# Minibinder mutations at a helix and loop of a stage 0 sporulation protein A homolog

The binder covered one face of a helix, the edge of a strand and a short proline-containing loop on its target, a stage 0 sporulation protein A homolog from the Terrabacteria group. This surface mixed apolar and charged side chains.

Target sequence: MALKIFIVDDEQLIIDVLQAYLEREGYEVYSANNGAEALKKIKEQKPDFLILDLMLPDISGEEICRQVRGFSNMPILMLTAKTAEEDRIQGIVIGADDYVTKPFSPREVVVRVQAILRRTGLNQHHQGKFNFNNGDLEIDLPRYEVTVREKVVDLTPIEFKLLAGMAGHPGRVYSRLELLEKVQDDAYEGYERNIDVHIKNLRKKIEVDTRNPSYILTVFGIGYKFGGKSDVTHSPR

Starting 68-residue minibinder: SHRPFRSLVDNDADFENFADALEVFYRLYMAGASPEERERRMRRFFRARGMTPAFSEFTLDFAVARRQ

Modelled complex:
Amino acid sequence: MALKIFIVDDEQLIIDVLQAYLEREGYEVYSANNGAEALKKIKEQKPDFLILDLMLPDISGEEICRQVRGFSNMPILMLTAKTAEEDRIQGIVIGADDYVTKPFSPREVVVRVQAILRRTGLNQHHQGKFNFNNGDLEIDLPRYEVTVREKVVDLTPIEFKLLAGMAGHPGRVYSRLELLEKVQDDAYEGYERNIDVHIKNLRKKIEVDTRNPSYILTVFGIGYKFGGKSDVTHSPR
Amino acid sequence: SHRPFRSLVDNDADFENFADALEVFYRLYMAGASPEERERRMRRFFRARGMTPAFSEFTLDFAVARRQ
Repeated sequence: MALKIFIVDDEQLIIDVLQAYLEREGYEVYSANNGAEALKKIKEQKPDFLILDLMLPDISGEEICRQVRGFSNMPILMLTAKTAEEDRIQGIVIGADDYVTKPFSPREVVVRVQAILRRTGLNQHHQGKFNFNNGDLEIDLPRYEVTVREKVVDLTPIEFKLLAGMAGHPGRVYSRLELLEKVQDDAYEGYERNIDVHIKNLRKKIEVDTRNPSYILTVFGIGYKFGGKSDVTHSPR
Repeated sequence: SHRPFRSLVDNDADFENFADALEVFYRLYMAGASPEERERRMRRFFRARGMTPAFSEFTLDFAVARRQ
């Protein structure tokens, strides 16, 4: 199941830009343009994260935060035009986890959401398995296990890290340097050509035809991407 | 209501361009650019990304209508 992010802001443009960026990261996004609607939907939908504007037309964002804290410990990120240090401290006192000032970078908001979710542990239990192409490929992160066409495939640790890393963001193009950084945690001096060898070996194990790959795709002059189609009928269990 | 923006576009590459275009519009709006300057700058962005005319008009109309 994708994590649910709820956005409360009376400006639709703010909601739209945040929704686009959050969906790009795999979140389900819900929204409301006023406080009364927000409180009803939050109680009904029980989102995993709240992005909350302080300046709403009917109920202050501080009052919404106060009410939400009466029934939920979900993370709250406040959006505010208030830049004074006093307003930042007041937001923390009423139970917000962080705040961002307007105008904001949508990328900064996504990074803060991800950082807060990581600290709370919410991300881990939702991303246990990936399924692609109607069950042709399954990746089980907790077991470090890959199944292709219903047969377990024996991947090296590096091959598994490359596959799991790319499959977490289908269609995203990774340079060889970015992939090297994902698989090498220590001071060893591997270089980019080692990635090509591991990709070749990974393709041999998971592709039907390595000359016409469907999972590990080359982007000429740039790097590699994952081409599998996520199975839309699955929710993380 | 829940309506994913990804469902408005045909593929992940178009969705990336759609999301980036909304950020461009947001930055111009917050900087106080006129509606005419916003449209001019958005169309420059569309051309630089190689977006089709139909997708460009859809994206511009979406961004402008949501500001109403």

All structures and effects on binding were computed, not measured. Each step mutated the best design so far, called the reference, and was compared with it.

## 1. Positions 19 and 22

Following A to V at position 19 and L to Y at position 22, the target was predicted to be bound about as well as by the reference, which was retained. The pose differed, however. In the binder's first helix, V19 touched target Y21 and R107 rather than A20 and Y21. L22 had rested against target D16, whereas Y22 reached the target's P103–S105 loop and hydrogen-bonded to the F104 backbone.

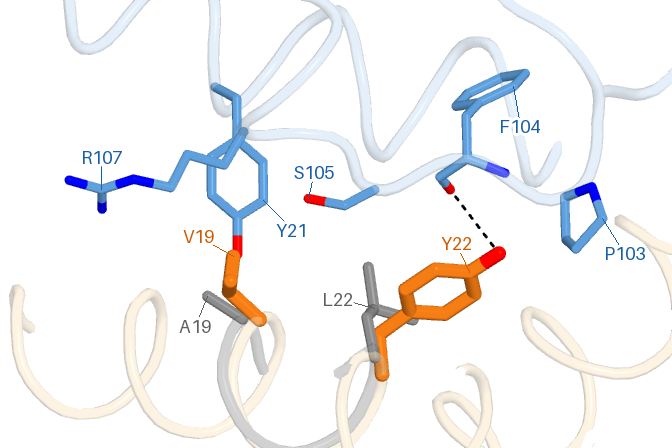
A to V at position 19 and L to Y at position 22 near target Y21, P103–S105 and R107, with the old binder laid onto the new pose (old side chains gray, new orange, target blue). Dashes in these pictures mark polar contacts in a single prediction; the text goes by what most predictions agree on, which may be fewer bonds.

## 2. Position 5

There was reason to expect that F to H at position 5 made binding much weaker. In the binder's N-terminal loop, F5 had lain across target D16, Q19 and A20, its backbone hydrogen-bonded to target E23. The variant could not be placed reliably, perhaps because a smaller, polar ring covered this patch poorly.

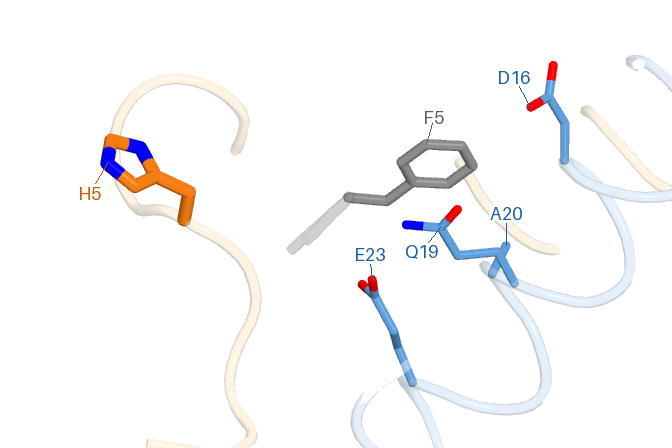
F to H at position 5, overlaid on the earlier pose, with target D16, Q19, A20 and E23.

## 3. Positions 2 and 5

H to R at position 2 and F to H at position 5, when placed in the reference, shifted predicted binding very unfavorably. Binder H2 had touched target Y30 and hydrogen-bonded to the target's V29 backbone. No dependable pose emerged. Since histidine at position 5 was already damaging alone, the arginine's effect remained unclear.

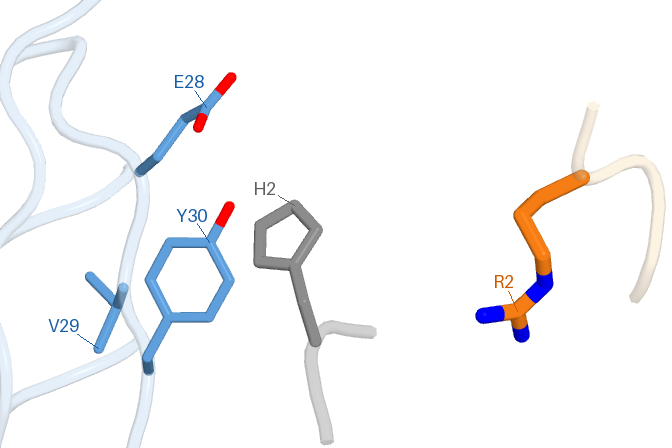
H to R at position 2, overlaid on the earlier pose, with target E28, V29 and Y30.

## 4. Position 5

With F to T at position 5, the modelled binder appeared to bind less tightly. Its placement was again uncertain. Short, polar threonine probably could not replace the phenyl ring's broad contact with the target helix.

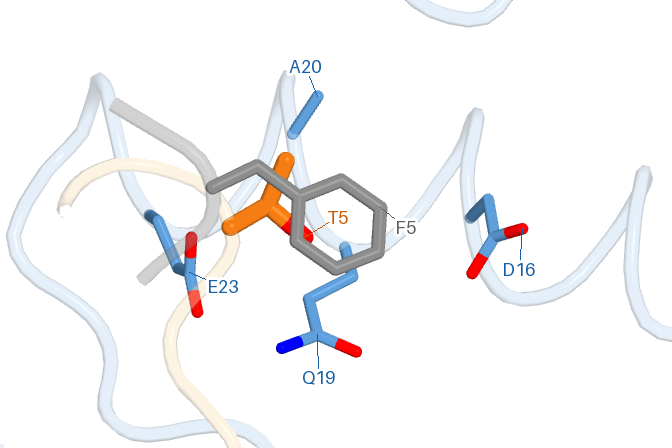
F to T at position 5, with target D16, Q19, A20 and E23.

## 5. Positions 12 and 20

Following D to I at position 12 and D to E at position 20, predicted binding was far worse than the reference's. Binder D12 had made no lasting contact, while D20 had formed a hydrogen bond to target Y21 and a salt bridge to target R24. The longer acid may have fitted badly, but the pose was unresolved and neither mutation was tested alone.

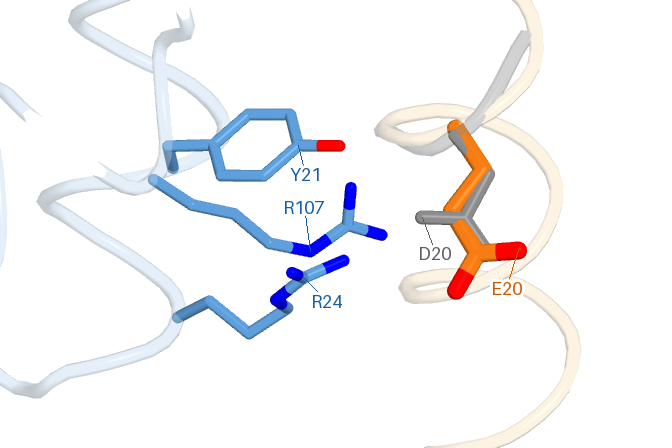
D to E at position 20, overlaid on the earlier pose, with target Y21, R24 and R107.

## 6. Position 16

E to D at position 16 was expected to make binding much stronger, and the variant became the reference. Binder D16 preserved glutamate's packing and salt bridge with target R24 and added a backbone hydrogen bond to it. The shorter acid may have drawn the binder's helix closer.

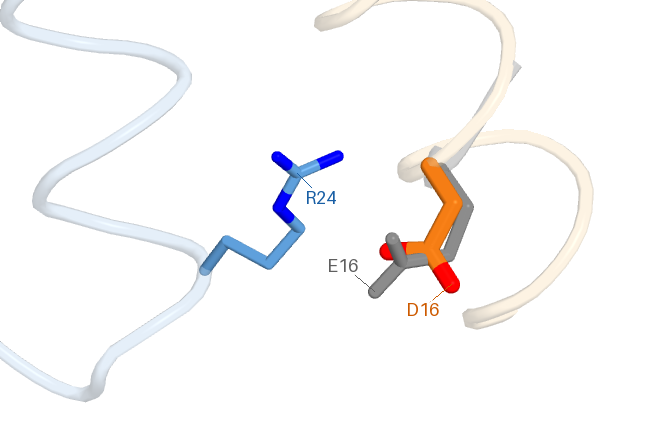
E to D at position 16, with target R24.

## 7. Position 19

A to I at position 19, placed in the new reference, shifted computed binding unfavorably. Isoleucine extended alanine's contacts with target A20 and Y21 to R24, and binder Y26 reached target V17. However, binder F15 left target A20, and binder D16 and D20 lost their hydrogen bonds to target R24 and Y21, respectively. The bulk may have wedged the helices apart.

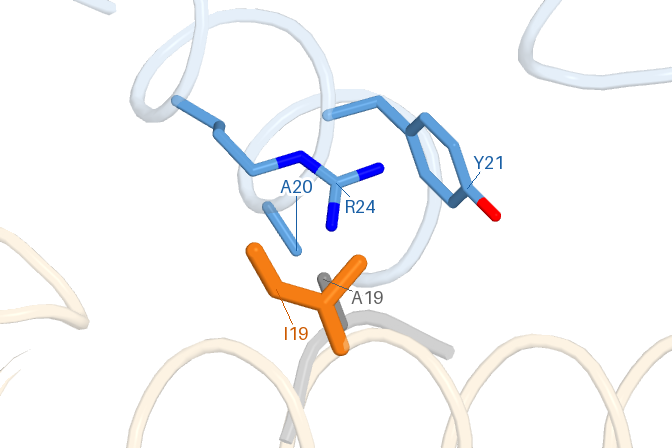
A to I at position 19, with target A20, Y21 and R24.

## 8. Position 19

With A to V at position 19, the modelled binder appeared to bind more tightly, and the mutation was carried forward. Valine touched target A20, Y21 and R24, with the same gains and losses elsewhere as isoleucine, so contacts alone did not separate the two. One carbon smaller, valine plausibly filled the space with less crowding.

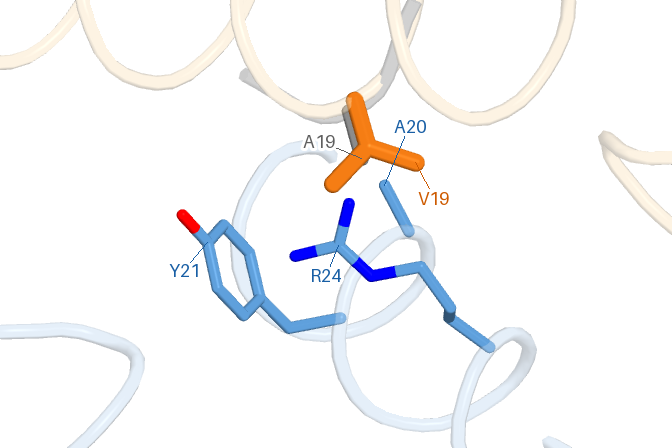
A to V at position 19, with target A20, Y21 and R24.

## 9. Position 3

Following R to L at position 3, the target was predicted to be bound about as well as before, and the reference stood. Both residues hydrogen-bonded to target Q19 through their backbone, suggesting that the side chain mattered little.

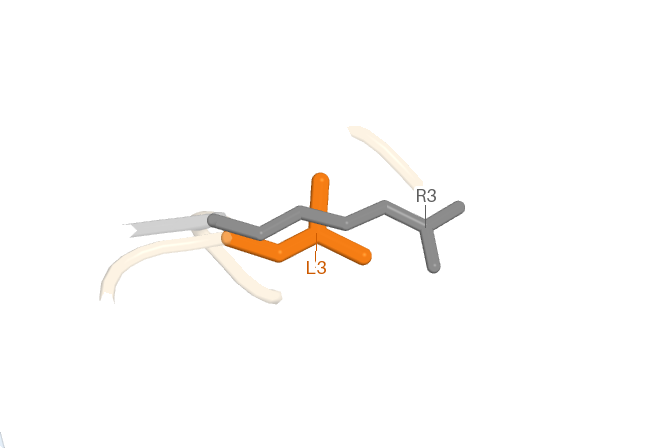
R to L at position 3, with no target residue near enough to draw.

## 10. Positions 23 and 67

There was reason to expect that E to D at position 23 with R to V at position 67 strengthened binding, and both entered the reference. Binder D23 still touched target Y21 but lacked glutamate's hydrogen bond to it and its contact with target P106. In the binder's third helix, V67 met target L13, whereas arginine had had no stable partner, and binder R66 also reached L13. Better burial of that leucine may have helped, but neither mutation was isolated.

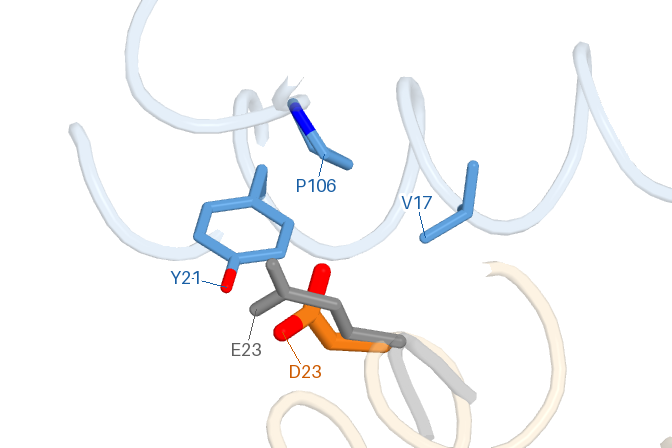
E to D at position 23, with target V17, Y21 and P106.

## 11. Position 19

V to A at position 19, when placed in the reference, shifted predicted binding unfavorably. Alanine no longer reached target R24, binder Y26 lost target V17 and P106, and binder H2 lost its hydrogen bond to target V29. Restored contacts from binder F15, D20 and L22 apparently did not compensate.

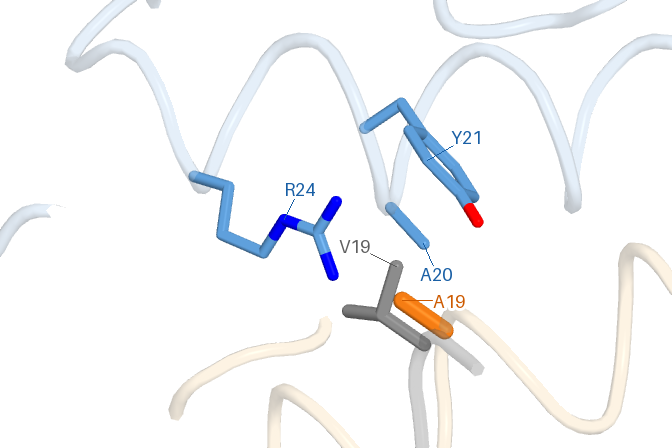
V to A at position 19, with target A20, Y21 and R24.

## 12. Position 26

With Y to W at position 26, the modelled binder appeared to bind far less tightly. Tryptophan kept tyrosine's contacts with target L13, V17, F104 and P106, but not its hydrogen bond to the F104 backbone. The bond from binder H2 to target V29 also disappeared. Aromatic bulk seemed insufficient without a well-placed hydroxyl.

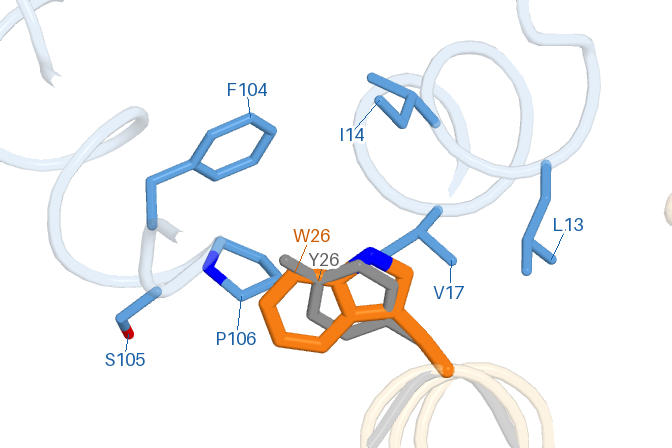
Y to W at position 26, the old binder laid onto the new pose, with target L13, V17, F104 and P106.

## 13. Position 5

Following F to Y at position 5, the target was predicted to be bound far worse than by the reference. Tyrosine kept phenylalanine's contacts and added a hydrogen bond to target D16, while binder F15 regained target A20. These contacts did not explain the decline. A cost of burying polar groups would fit tyrosine, histidine and threonine alike.

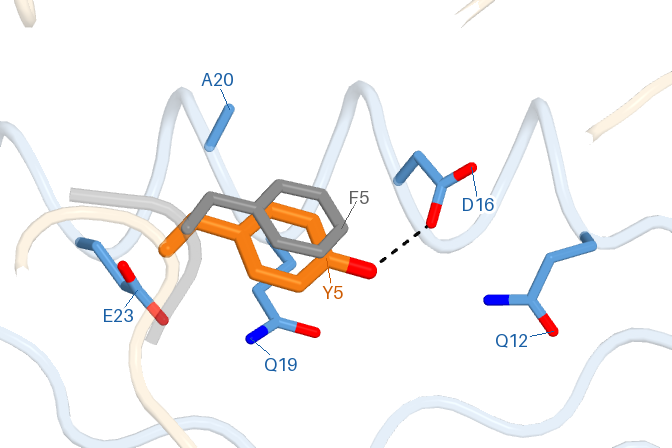
F to Y at position 5, with target Q12, D16, Q19, A20 and E23.

## 14. Positions 19 and 27

V to A at position 19 with R to Q at position 27 was expected to leave binding about equally strong, and the reference was kept. Alanine again lost target R24. Binder R27 had only grazed target S105 and P106, whereas Q27 hydrogen-bonded to the target's F104 backbone. Because alanine alone was unfavorable in step 11, glutamine probably offset its cost.

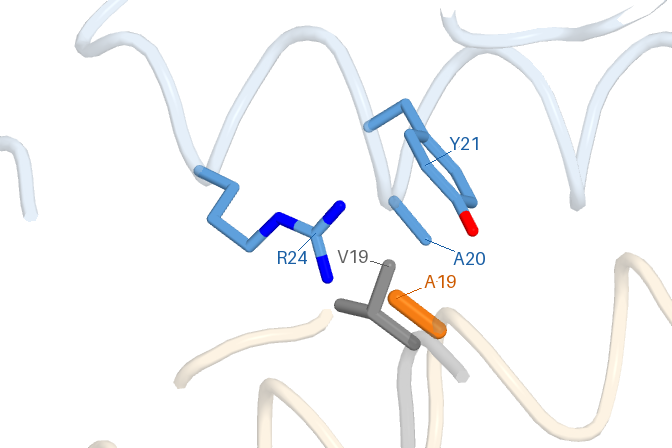
V to A at position 19, with target A20, Y21 and R24.

## 15. Position 4

P to K at position 4, placed in the reference, shifted computed binding very unfavorably. Both residues made only glancing contact with target Q19 and E23, so the interface offered no clear explanation.

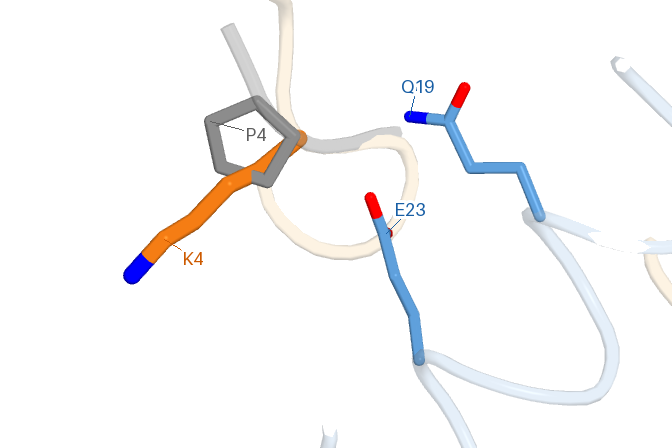
P to K at position 4, with target Q19 and E23.

## 16. Position 26

With Y to L at position 26, the modelled binder appeared to bind much less tightly. Leucine touched target L13, I14 and V17 but lost F104 and P106, including the backbone hydrogen bond. The pose shifted, moving binder H2 from the target strand to target Q19. As with tryptophan, the missing hydroxyl was a plausible cause.

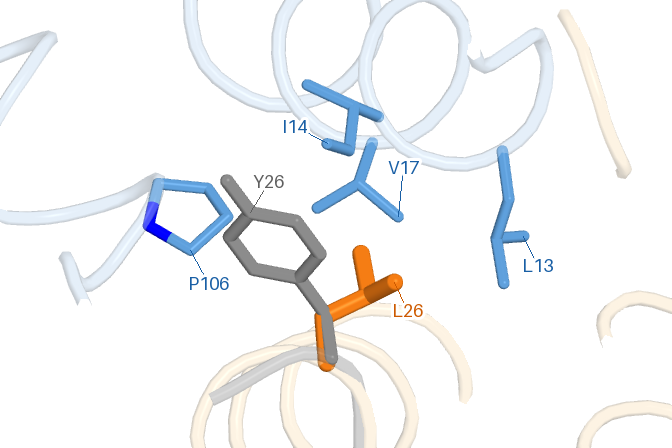
Y to L at position 26, the old binder laid onto the new pose, with target L13, I14, V17 and P106.

## 17. Position 4

Following P to S at position 4, predicted binding roughly matched the reference, which was retained. Serine formed a hydrogen bond to target E23, which proline had merely brushed. This tolerance suggested that the penalty in step 15 came from lysine's length or charge rather than the loss of proline's rigidity.

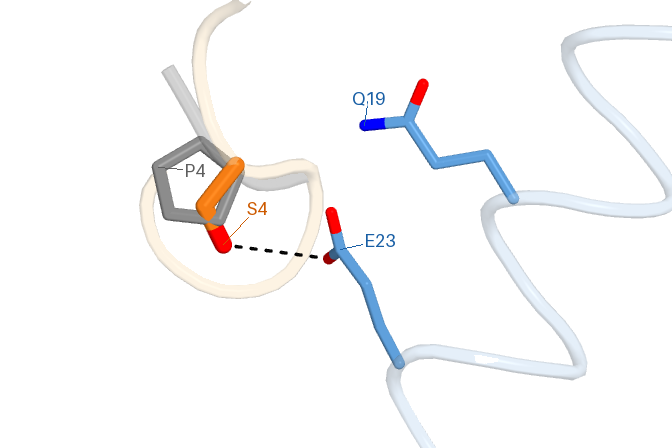
P to S at position 4, with target Q19 and E23.

## The resulting design and what the predictions favored

The best design was that of step 10, with far better predicted binding than the start and a confidently modelled interface. It carried E to D at position 16, A to V at position 19, E to D at position 23 and R to V at position 67.

Final sequence: SHRPFRSLVDNDADFDNFVDALDVFYRLYMAGASPEERERRMRRFFRARGMTPAFSEFTLDFAVARVQ

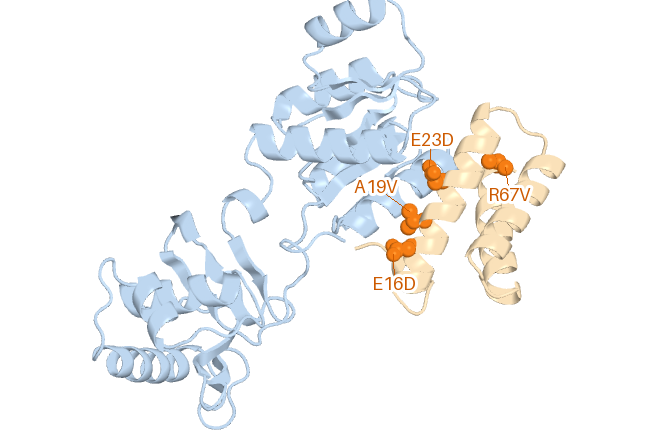
The final complex, with the target pale blue, the binder pale orange and side chains differing from the start as orange spheres.

The predictions favored two aromatic anchors on the binder: phenylalanine at position 5, over target D16, Q19 and A20, and tyrosine at position 26, linking target L13 and V17 to the F104 backbone. Between them, they favored short acids around target R24, clearly at binder position 16 and tentatively at 20. Position 19 was best served by valine, intermediate in size between alanine and isoleucine. Binder D23 and V67 were favored as a pair, with V67 joining binder F25, Y26 and Y29 around target L13.

Binder position 3 tolerated leucine, and position 4 serine. The predictions argued against polar replacements at position 5, tryptophan or leucine at 26, isoleucine at 19 and lysine at 4.